Student: The target is acylphosphatase from Hippea, with this sequence: MPCKRLRITGVVQGVGYRAWAKRLAGMLGVSGYVKNMPDGSVEMVVCADDKIINVMINAAKKGPAASVVKDVEVFDTNYKLENKEFKIWV

The starting antibody Fv, numbered sequentially along each chain, is: VH: EVKLVESGGGLVQPGGSLKLSCATSGFTFSSYAMYWVRQNSEKRLEWVAFISHDGSEKFYADIVKGRFTISRDNAKNTLYLQMSRLKSEDTAMYYCTRDLGYYSSSPSDFFALDDWGQGTLVTVSA VL: DIQMTQTTSSLSASLGDRVTISCRASQDIGRYLNWYQQKPDGTVKLLIFYSFILNSGVPSRFSGSGSGTDYSLTISNLEQEDIATYFCQQGDKFPLTFGGGTKLEIL

Predicted complex (target, then binder):
Amino acid sequence: MPCKRLRITGVVQGVGYRAWAKRLAGMLGVSGYVKNMPDGSVEMVVCADDKIINVMINAAKKGPAASVVKDVEVFDTNYKLENKEFKIWV
Amino acid sequence: EVKLVESGGGLVQPGGSLKLSCATSGFTFSSYAMYWVRQNSEKRLEWVAFISHDGSEKFYADIVKGRFTISRDNAKNTLYLQMSRLKSEDTAMYYCTRDLGYYSSSPSDFFALDDWGQGTLVTVSA
Amino acid sequence: DIQMTQTTSSLSASLGDRVTISCRASQDIGRYLNWYQQKPDGTVKLLIFYSFILNSGVPSRFSGSGSGTDYSLTISNLEQEDIATYFCQQGDKFPLTFGGGTKLEIL
């Protein structure tokens, strides 16, 4: 199953981004995680088929209503999916 | 702020030519696929053409194929539509639109029209 | 080519009402279905993509649903600014195709 790592910048912490991402991942069938980073960005790993990963990336660019997403960077990743969950990581 | 401003519309006789322009700002133009979409007097929306972010792929609606050419100048942040052998059925408001876009390395199979200009009117009449 | 059908061409409702606009595809489009709002001045905005995902700046009173061939847009608690024509569009395959539109009027 393909995975991608996203770096999401802007006004993206403290705005319900991680909760929003978890709900959306459940609706899309995406596995992985979402995590607040010390620099104020959000990191997300998304695992699904390529078309669904693309939908998740496009959604991440919009974000929840309270957010202001400046950019979403997409990287390859060696992340090993342990189960079919999407987790909020601390 | 994303801005798309179409120009170059006008009144033209059947068989004539026009070149439409769409000046863009507020985003990295060279990262996005772009579209032309038209709306006729009956208010029906019709996709006209697609161009990939680097101009390497172009697709056209069958009814304009061979008559219309989509192009882009990424240095000038401008999208173009060259129209020739115009027919009365080409009369429409022509919209420049930006693909919803994503930063993935994978080609997109998901096509949505995120931002739209205000349109430029093309009237083909004798 | 994938044909998109909006059988209701116009619809009247009152402020505060809940309305549902339907869209049918001639074949399974895998939720690659988008909704657009065109205001009377001609301004077009993407409301919803992938059947149910709200675009940024779109009020939560808008929602979308559906899969396969049958899709709907729901507007709850209608407001004056919701006077517009609503179009569906499939984004699965070229040629990209639109429904005929549903004009919403508020009584």
């Amino acid at each position: 199953m393909p995975c991608k790592r996203l770096r999401i910048t802007g006004v993206v912490q403290g705005v319900g981004y991680r909760a929003w991402a978890k709900r959306l991942a459940g609706m899309l069938g995406v596995s992985g995680y979402v995590k607040n980073m010390p620099d104020g960005s959000v990191e997300m790993v998304v695992c699904a088929d390529d078309k669904i990963i693309n939908v998740m990336i496009n959604a991440a660019k919009k974000g929840p209503a309270a957010s202001v997403v400046k950019d979403v960077e997409v990287f390859d990743t060696n992340y090993k999916l342990e189960n079919k969950e999407f987790k909020i990581w601390v | 702020e994303v801005k798309l401003v179409e120009s170059g519309g006008g009144l033209v006789q059947p068989g004539g030519s026009l070149k439409l322009s769409c000046a863009t700002s507020g985003f990295t133009f060279s990262s996005y696929a772009m579209y032309w979409v038209r709306q006729n007097s009956e208010k029906r929306l019709e996709w006209v053409a697609f161009i990939s972010h680097d101009g390497s792929e172009k697709f056209y609606a069958d009814i304009v194929k061979g008559r219309f050419t989509i192009s882009r100048d990424n240095a000038k942040n401008t999208l173009y539509l060259q129209m020739s052998r115009l027919k009365s059925e080409d009369t429409a408001m022509y919209y420049c639109t930006r693909d919803l876009g994503y930063y993935s390395s994978s080609p997109s199979d998901f096509f949505a029209l995120d931002d739209w200009g205000q349109g430029t009117l093309v009237t083909v009449s004798a | 080519d994938i044909q998109m059908t909006q059988t209701t061409s116009s619809l009247s409702a009152s402020l505060g009402d809940r309305v549902t606009i339907s869209c049918r595809a001639s074949q399974d489009i895998g939720r690659y279905l988008n909704w657009y709002q065109q205001k009377p001045d001609g301004t077009v905005k993407l409301l919803i993509f992938y059947s149910f995902i709200l675009n940024s700046g779109v009020p939560s009173r808008f929602s979308g649903s559906g899969s396969g061939t049958d899709y709907s847009l729901t507007i709850s608690n209608l407001e004056q600014e919701d006077i517009a024509t609503y179009f569906c569009q499939q984004g699965d395959k070229f040629p990209l195709t639109f429904g005929g539109g549903t004009k919403l009027e508020i009584l």

Tutor: Every structure here, like every gain, loss or neutral effect, is computed rather than measured.

Student: Does the variant with G to Q at heavy position 101 and N to E at light position 55 show enhanced predicted affinity over the starting template?

Tutor: No, greatly diminished. Heavy G101 only grazes target N58 and K61, whereas glutamine rests against N54 and N58 and hydrogen-bonds to N54. Light 55 trades its hydrogen bond to target K62 for a salt bridge, but heavy D114 loses its own bridge to that lysine, and light F49 leaves target A59. The two acids may compete, though neither edit is isolated.

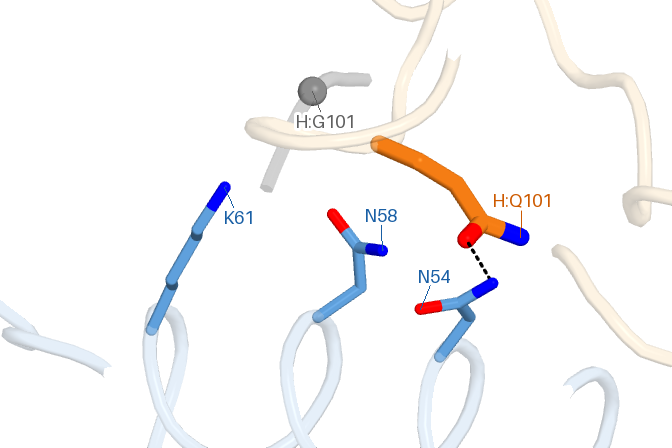
G to Q at heavy position 101, with the old residue gray, the new orange, and target N54, N58 and K61 blue. These views use one predicted model apiece and draw its polar contacts as dashes; the text follows the consensus of the predictions, so the two can differ.

Student: Are S to K at heavy position 106 and Y to I at light position 50 expected to increase affinity?

Tutor: No; a large decrease is expected. Heavy S106 has no steady contact, while light Y50 lies against target L28, I52 and V55. The variant cannot be placed reliably, so blaming the lost ring is only an inference.

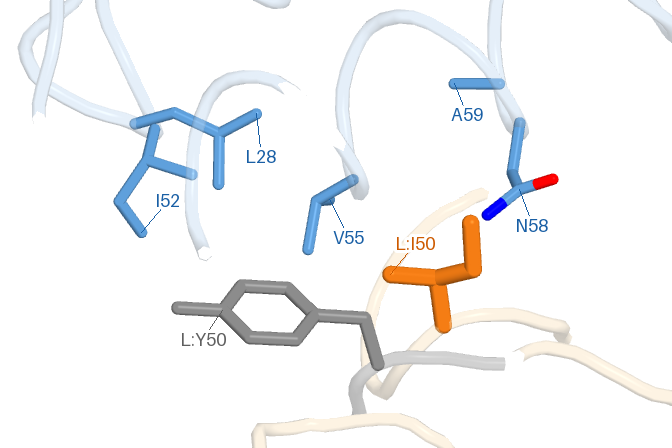
Y to I at light position 50, with target L28, I52, V55, N58 and A59.

Student: Is the binder improved by L to N at heavy position 100 with F to L at light position 49?

Tutor: It appears not; predicted binding worsens sharply. Heavy L100 presses on target N58 and makes a backbone hydrogen bond to K61. Light F49, a framework residue, covers target N58, A59 and K62. Either edit could weaken that packing, but the new arrangement is uncertain.

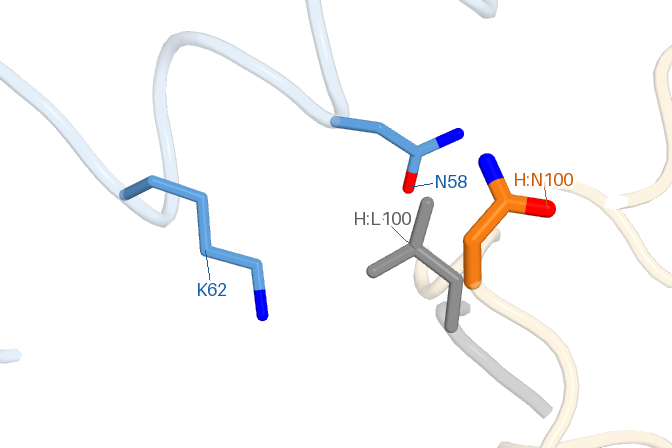
L to N at heavy position 100, with target N58 and K62.

Student: Is Y to L at light position 50 tolerated without loss of affinity?

Tutor: No, much of the predicted affinity is lost, and no dependable pose emerges. Leucine is hydrophobic, but apparently cannot replace the broad tyrosine ring over target L28, I52 and V55.

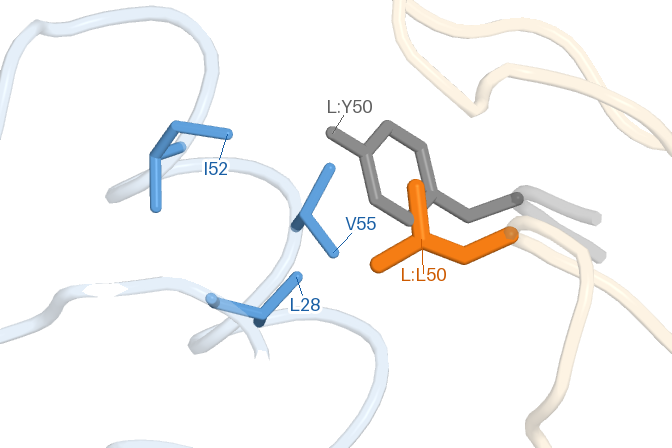
Y to L at light position 50, with target L28, I52 and V55.

Student: Does Y to G at light position 50 give the target a stronger partner than the template?

Tutor: No, a far weaker one is predicted. Glycine keeps only a faint touch on target V55. Heavy L100 shifts from target N58 to K62, and heavy Y102 reaches target K61 and D71, while light F49 and N55 lose packing on target N58 and K62, respectively. The tyrosine seems to help seat the whole interface.

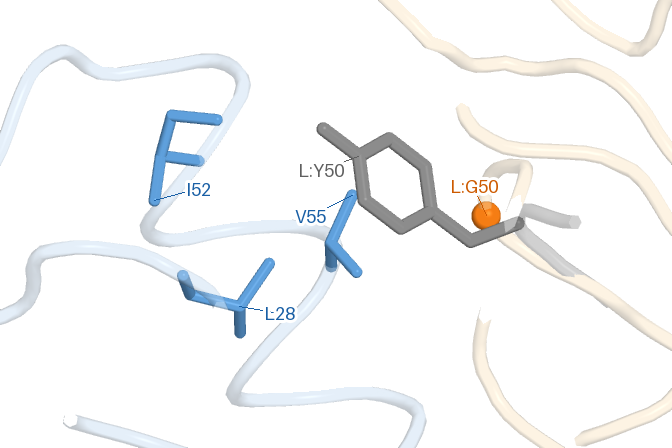
Y to G at light position 50, with target L28, I52 and V55.

Student: Does the variant with Y to R at heavy position 103 and Y to W at light position 32 show enhanced affinity?

Tutor: No, modelled affinity is greatly diminished. Heavy 103 loses its glancing contact with target I57 and V74. At light 32, tyrosine meets target K51, and tryptophan also reaches I52 and V55. However, light F49 comes off target A59 and K62, and light F52 off target L28. The larger ring may displace them, although the arginine could contribute.

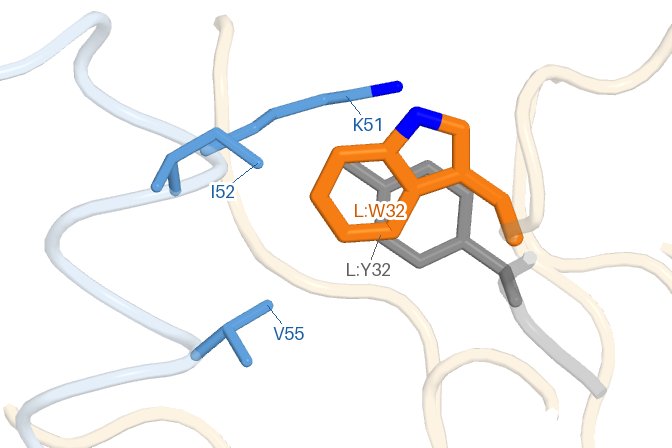
Y to W at light position 32, with target K51, I52 and V55.

Student: Are Y to K at heavy position 102 and F to T at heavy position 110 expected to increase affinity?

Tutor: No; a steep decrease is expected. Heavy Y102 leans on target I57, and heavy F110 brushes target N54 and V55. Removing both rings from CDR-H3 leaves no trustworthy pose, and their effects cannot be separated.

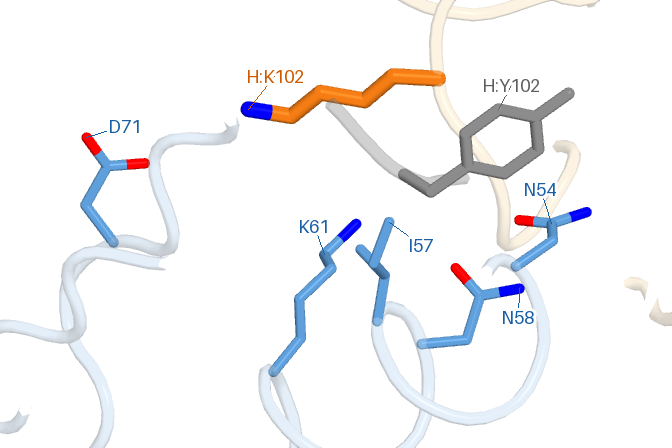
Y to K at heavy position 102, laid onto the template's pose, with target N54, I57, N58, K61 and D71.

Student: Is the binder improved by Y to K at heavy position 103?

Tutor: It appears not; predicted binding hardly changes, so the starting template stays. Tyrosine only skims target I57 and V74, and lysine finds no lasting contact. This tolerance hints that the light-chain tryptophan caused the earlier loss, though lysine is not arginine.

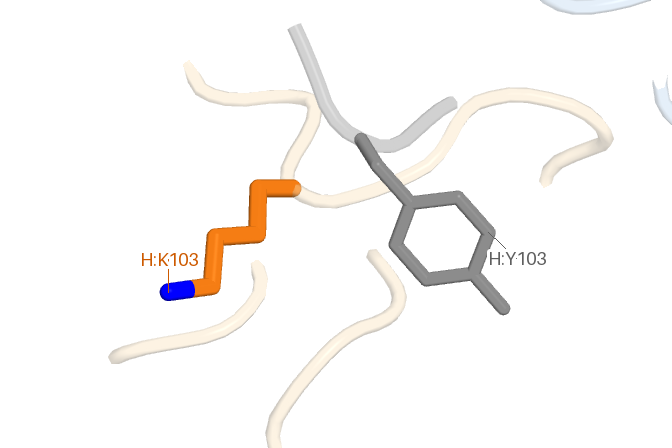
Y to K at heavy position 103, with the old binder laid onto the new pose.

Student: Are P to K at heavy position 107 and L to F at heavy position 113 tolerated without loss of affinity?

Tutor: Yes, and predicted affinity even improves, so both enter the template. Neither CDR-H3 position holds a steady target contact before or after. Target K51 actually loses its packing with light Y32 and its salt bridge with light D92. The contacts do not explain the gain, and neither edit alone can be credited.

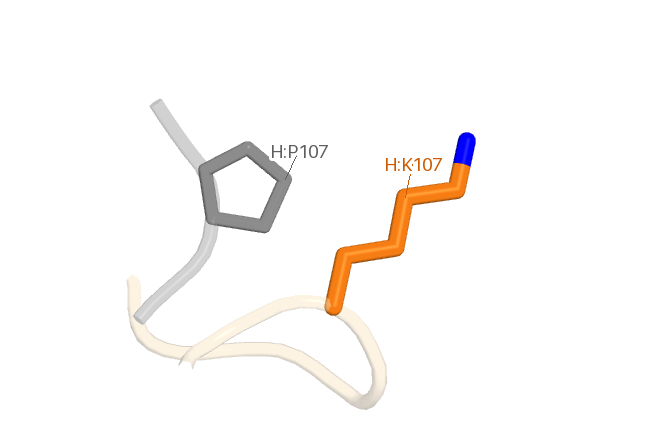
P to K at heavy position 107, with the old binder laid onto the new pose.

Student: Does G to T at heavy position 101 give the target a stronger partner than this template?

Tutor: No, a much weaker one is predicted. Where glycine grazes target N58 and K61, threonine hydrogen-bonds to N58. Light Y32 and Y50 regain target K51 and I52, respectively, but heavy L100 loses its backbone hydrogen bond to target K61. Together with the glutamine variant, this suggests the loop needs glycine's small size or flexibility.

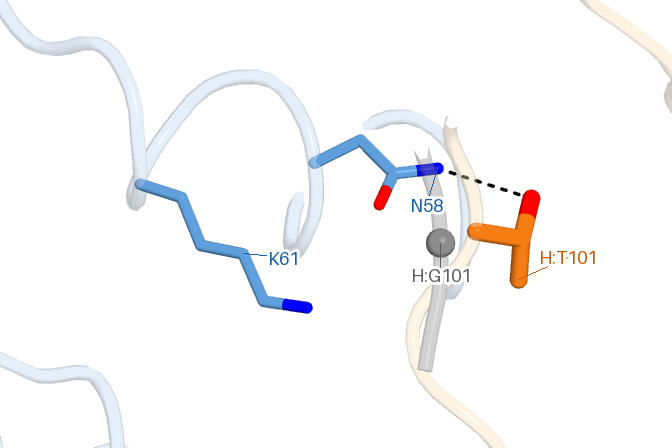
G to T at heavy position 101, with target N58 and K61.

Student: Does the variant with Y to F at heavy position 102 and D to S at heavy position 114 show enhanced affinity?

Tutor: No, computed affinity is sharply diminished. In the current template, heavy Y102 rests on target K61 and hydrogen-bonds to D71, while heavy D114 forms a salt bridge with target K62. Phenylalanine lacks the hydroxyl and serine the charge. Either loss could matter, but the variant's placement is unresolved.

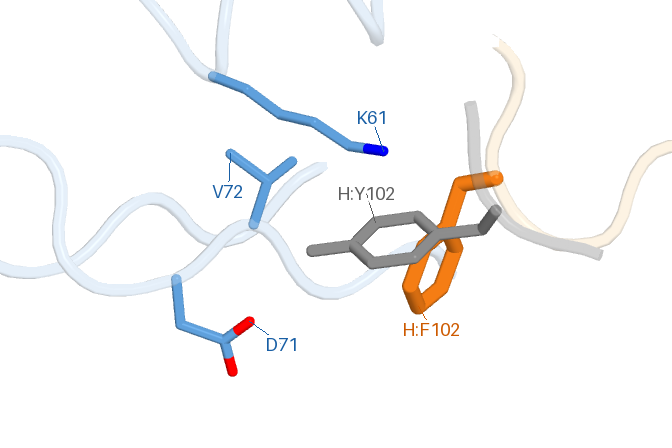
Y to F at heavy position 102, with target K61, D71 and V72.

Student: Is I to V at light position 53 expected to increase affinity?

Tutor: No; a large decrease is expected. Isoleucine fits against target L24 and A59, which valine, one carbon smaller, scarcely reaches. Light F52 also loses target L24, and heavy R98 comes near the similarly positive target K62. This hydrophobic patch seems to need a close fit.

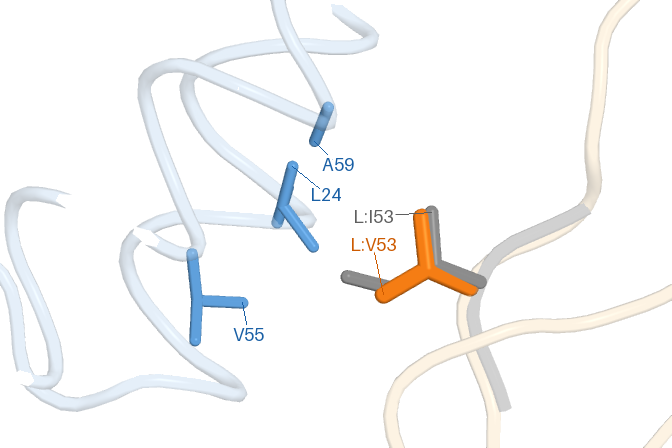
I to V at light position 53, with target L24, V55 and A59.

Student: Is the binder improved by F to Q at heavy position 110?

Tutor: It appears so; predicted binding strengthens, and the edit joins the template. Phenylalanine hardly meets target N58, whereas glutamine hydrogen-bonds to it, so an amide probably suits this polar spot better. Hydrogen bonds also appear from heavy Y32 to target K61 and from heavy Y102 to the backbone of target V72.

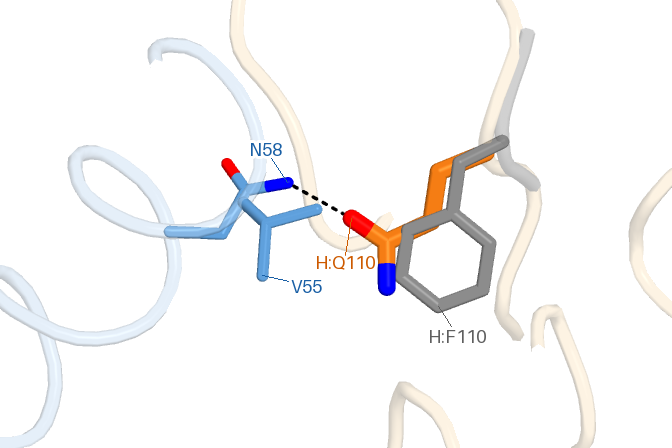
F to Q at heavy position 110, with target V55 and N58.

Student: Is N to K at light position 55 tolerated without loss of affinity?

Tutor: No, predicted affinity falls steeply. Asparagine lies against target K62 and hydrogen-bonds to it, while lysine makes only marginal contact, plausibly because like charges repel. Heavy Y32, Y102 and D109 lose interactions with target K61, D71 and K51, respectively. New contacts elsewhere with target K51, I52 and N54 apparently do not compensate.

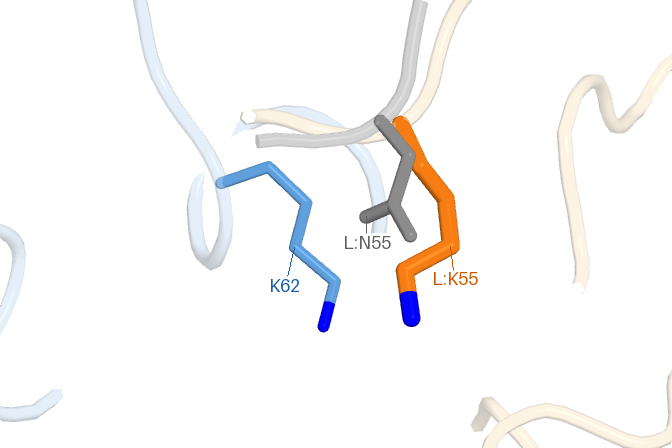
N to K at light position 55, with target K62.

Student: Does L to S at light position 54 give the target a stronger partner?

Tutor: No, a roughly equivalent one is predicted, and the template keeps leucine. Both residues merely brush target K62, so this side chain probably contributes little.

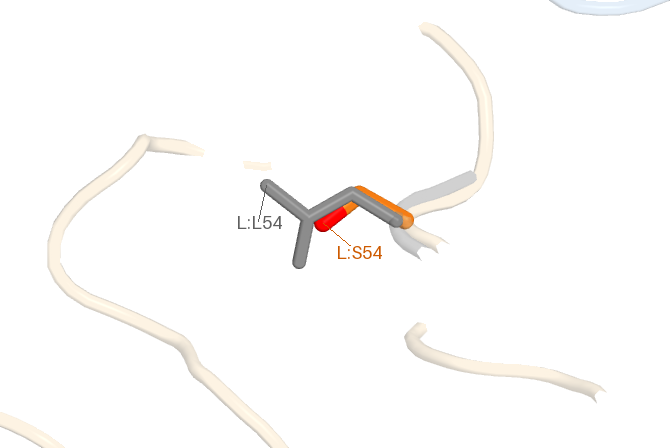
L to S at light position 54, with no target residue close enough to draw.

Student: Does the variant with D to Y at heavy position 109 and S to N at light position 56 show enhanced affinity?

Tutor: No, predicted affinity is greatly diminished. Heavy 109 exchanges packing on target K51 for a backbone hydrogen bond to N54, and heavy S108 gains such a bond too. Light 56 goes from skimming target K62 to resting on it. Meanwhile, heavy Y32 and L100 lose their hydrogen bonds to target K61, as does heavy Y102 to target D71. Those losses may outweigh the gains, but neither edit is isolated.

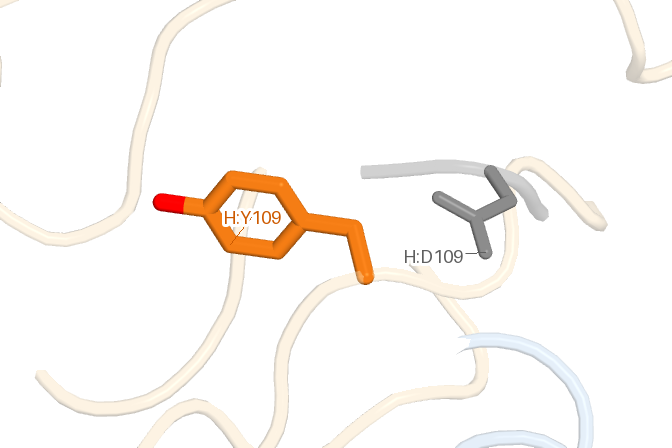
D to Y at heavy position 109, with the old binder laid onto the new pose.

Student: Which design is best overall?

Tutor: The one carrying P to K at heavy position 107, F to Q at heavy position 110 and L to F at heavy position 113. It is predicted to bind far better than the start, with a confidently modelled interface. Its sequence is: VH: EVKLVESGGGLVQPGGSLKLSCATSGFTFSSYAMYWVRQNSEKRLEWVAFISHDGSEKFYADIVKGRFTISRDNAKNTLYLQMSRLKSEDTAMYYCTRDLGYYSSSKSDQFAFDDWGQGTLVTVSA VL: DIQMTQTTSSLSASLGDRVTISCRASQDIGRYLNWYQQKPDGTVKLLIFYSFILNSGVPSRFSGSGSGTDYSLTISNLEQEDIATYFCQQGDKFPLTFGGGTKLEIL

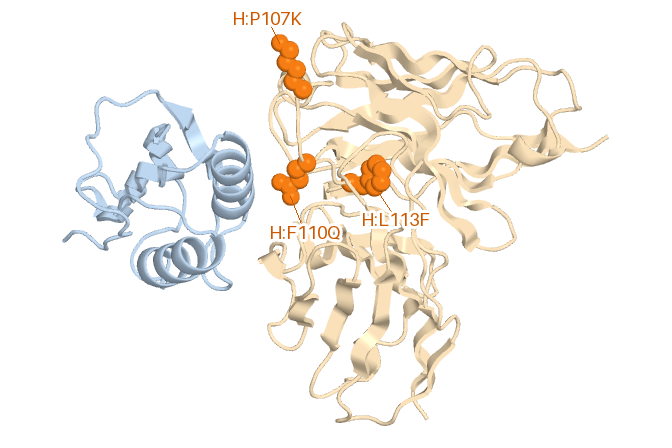
The whole final complex, with the target pale blue, the binder pale orange and side chains that differ from the start as orange spheres.

Student: What does this target want from a binder?

Tutor: The predictions favor close hydrophobic cover of its helices. Aromatic light Y50 and F52, with light I53, cover target L24, M27, L28, V55 and A59, and light F49 extends that cover to target N58 and K62.

They also favor matched polar partners: neutral light N55 and acidic heavy D114 for target K62, heavy Q110 and the packing of heavy L100 for target N58, and hydrogen bonds from heavy Y32 and L100 for target K61. Heavy Y102 adds a ring against target K61 and hydrogen bonds to D71 and V72. Heavy K107 and F113 are favored as a pair for unclear reasons, while heavy 103 and light 54 each tolerate a polar replacement.

The predictions argue against shrinking light 50 or 53, giving heavy 101 a side chain, or placing a charge, particularly a positive one, at light 55. They also warn against gaining a contact at the expense of the bonds to target K61 and K62.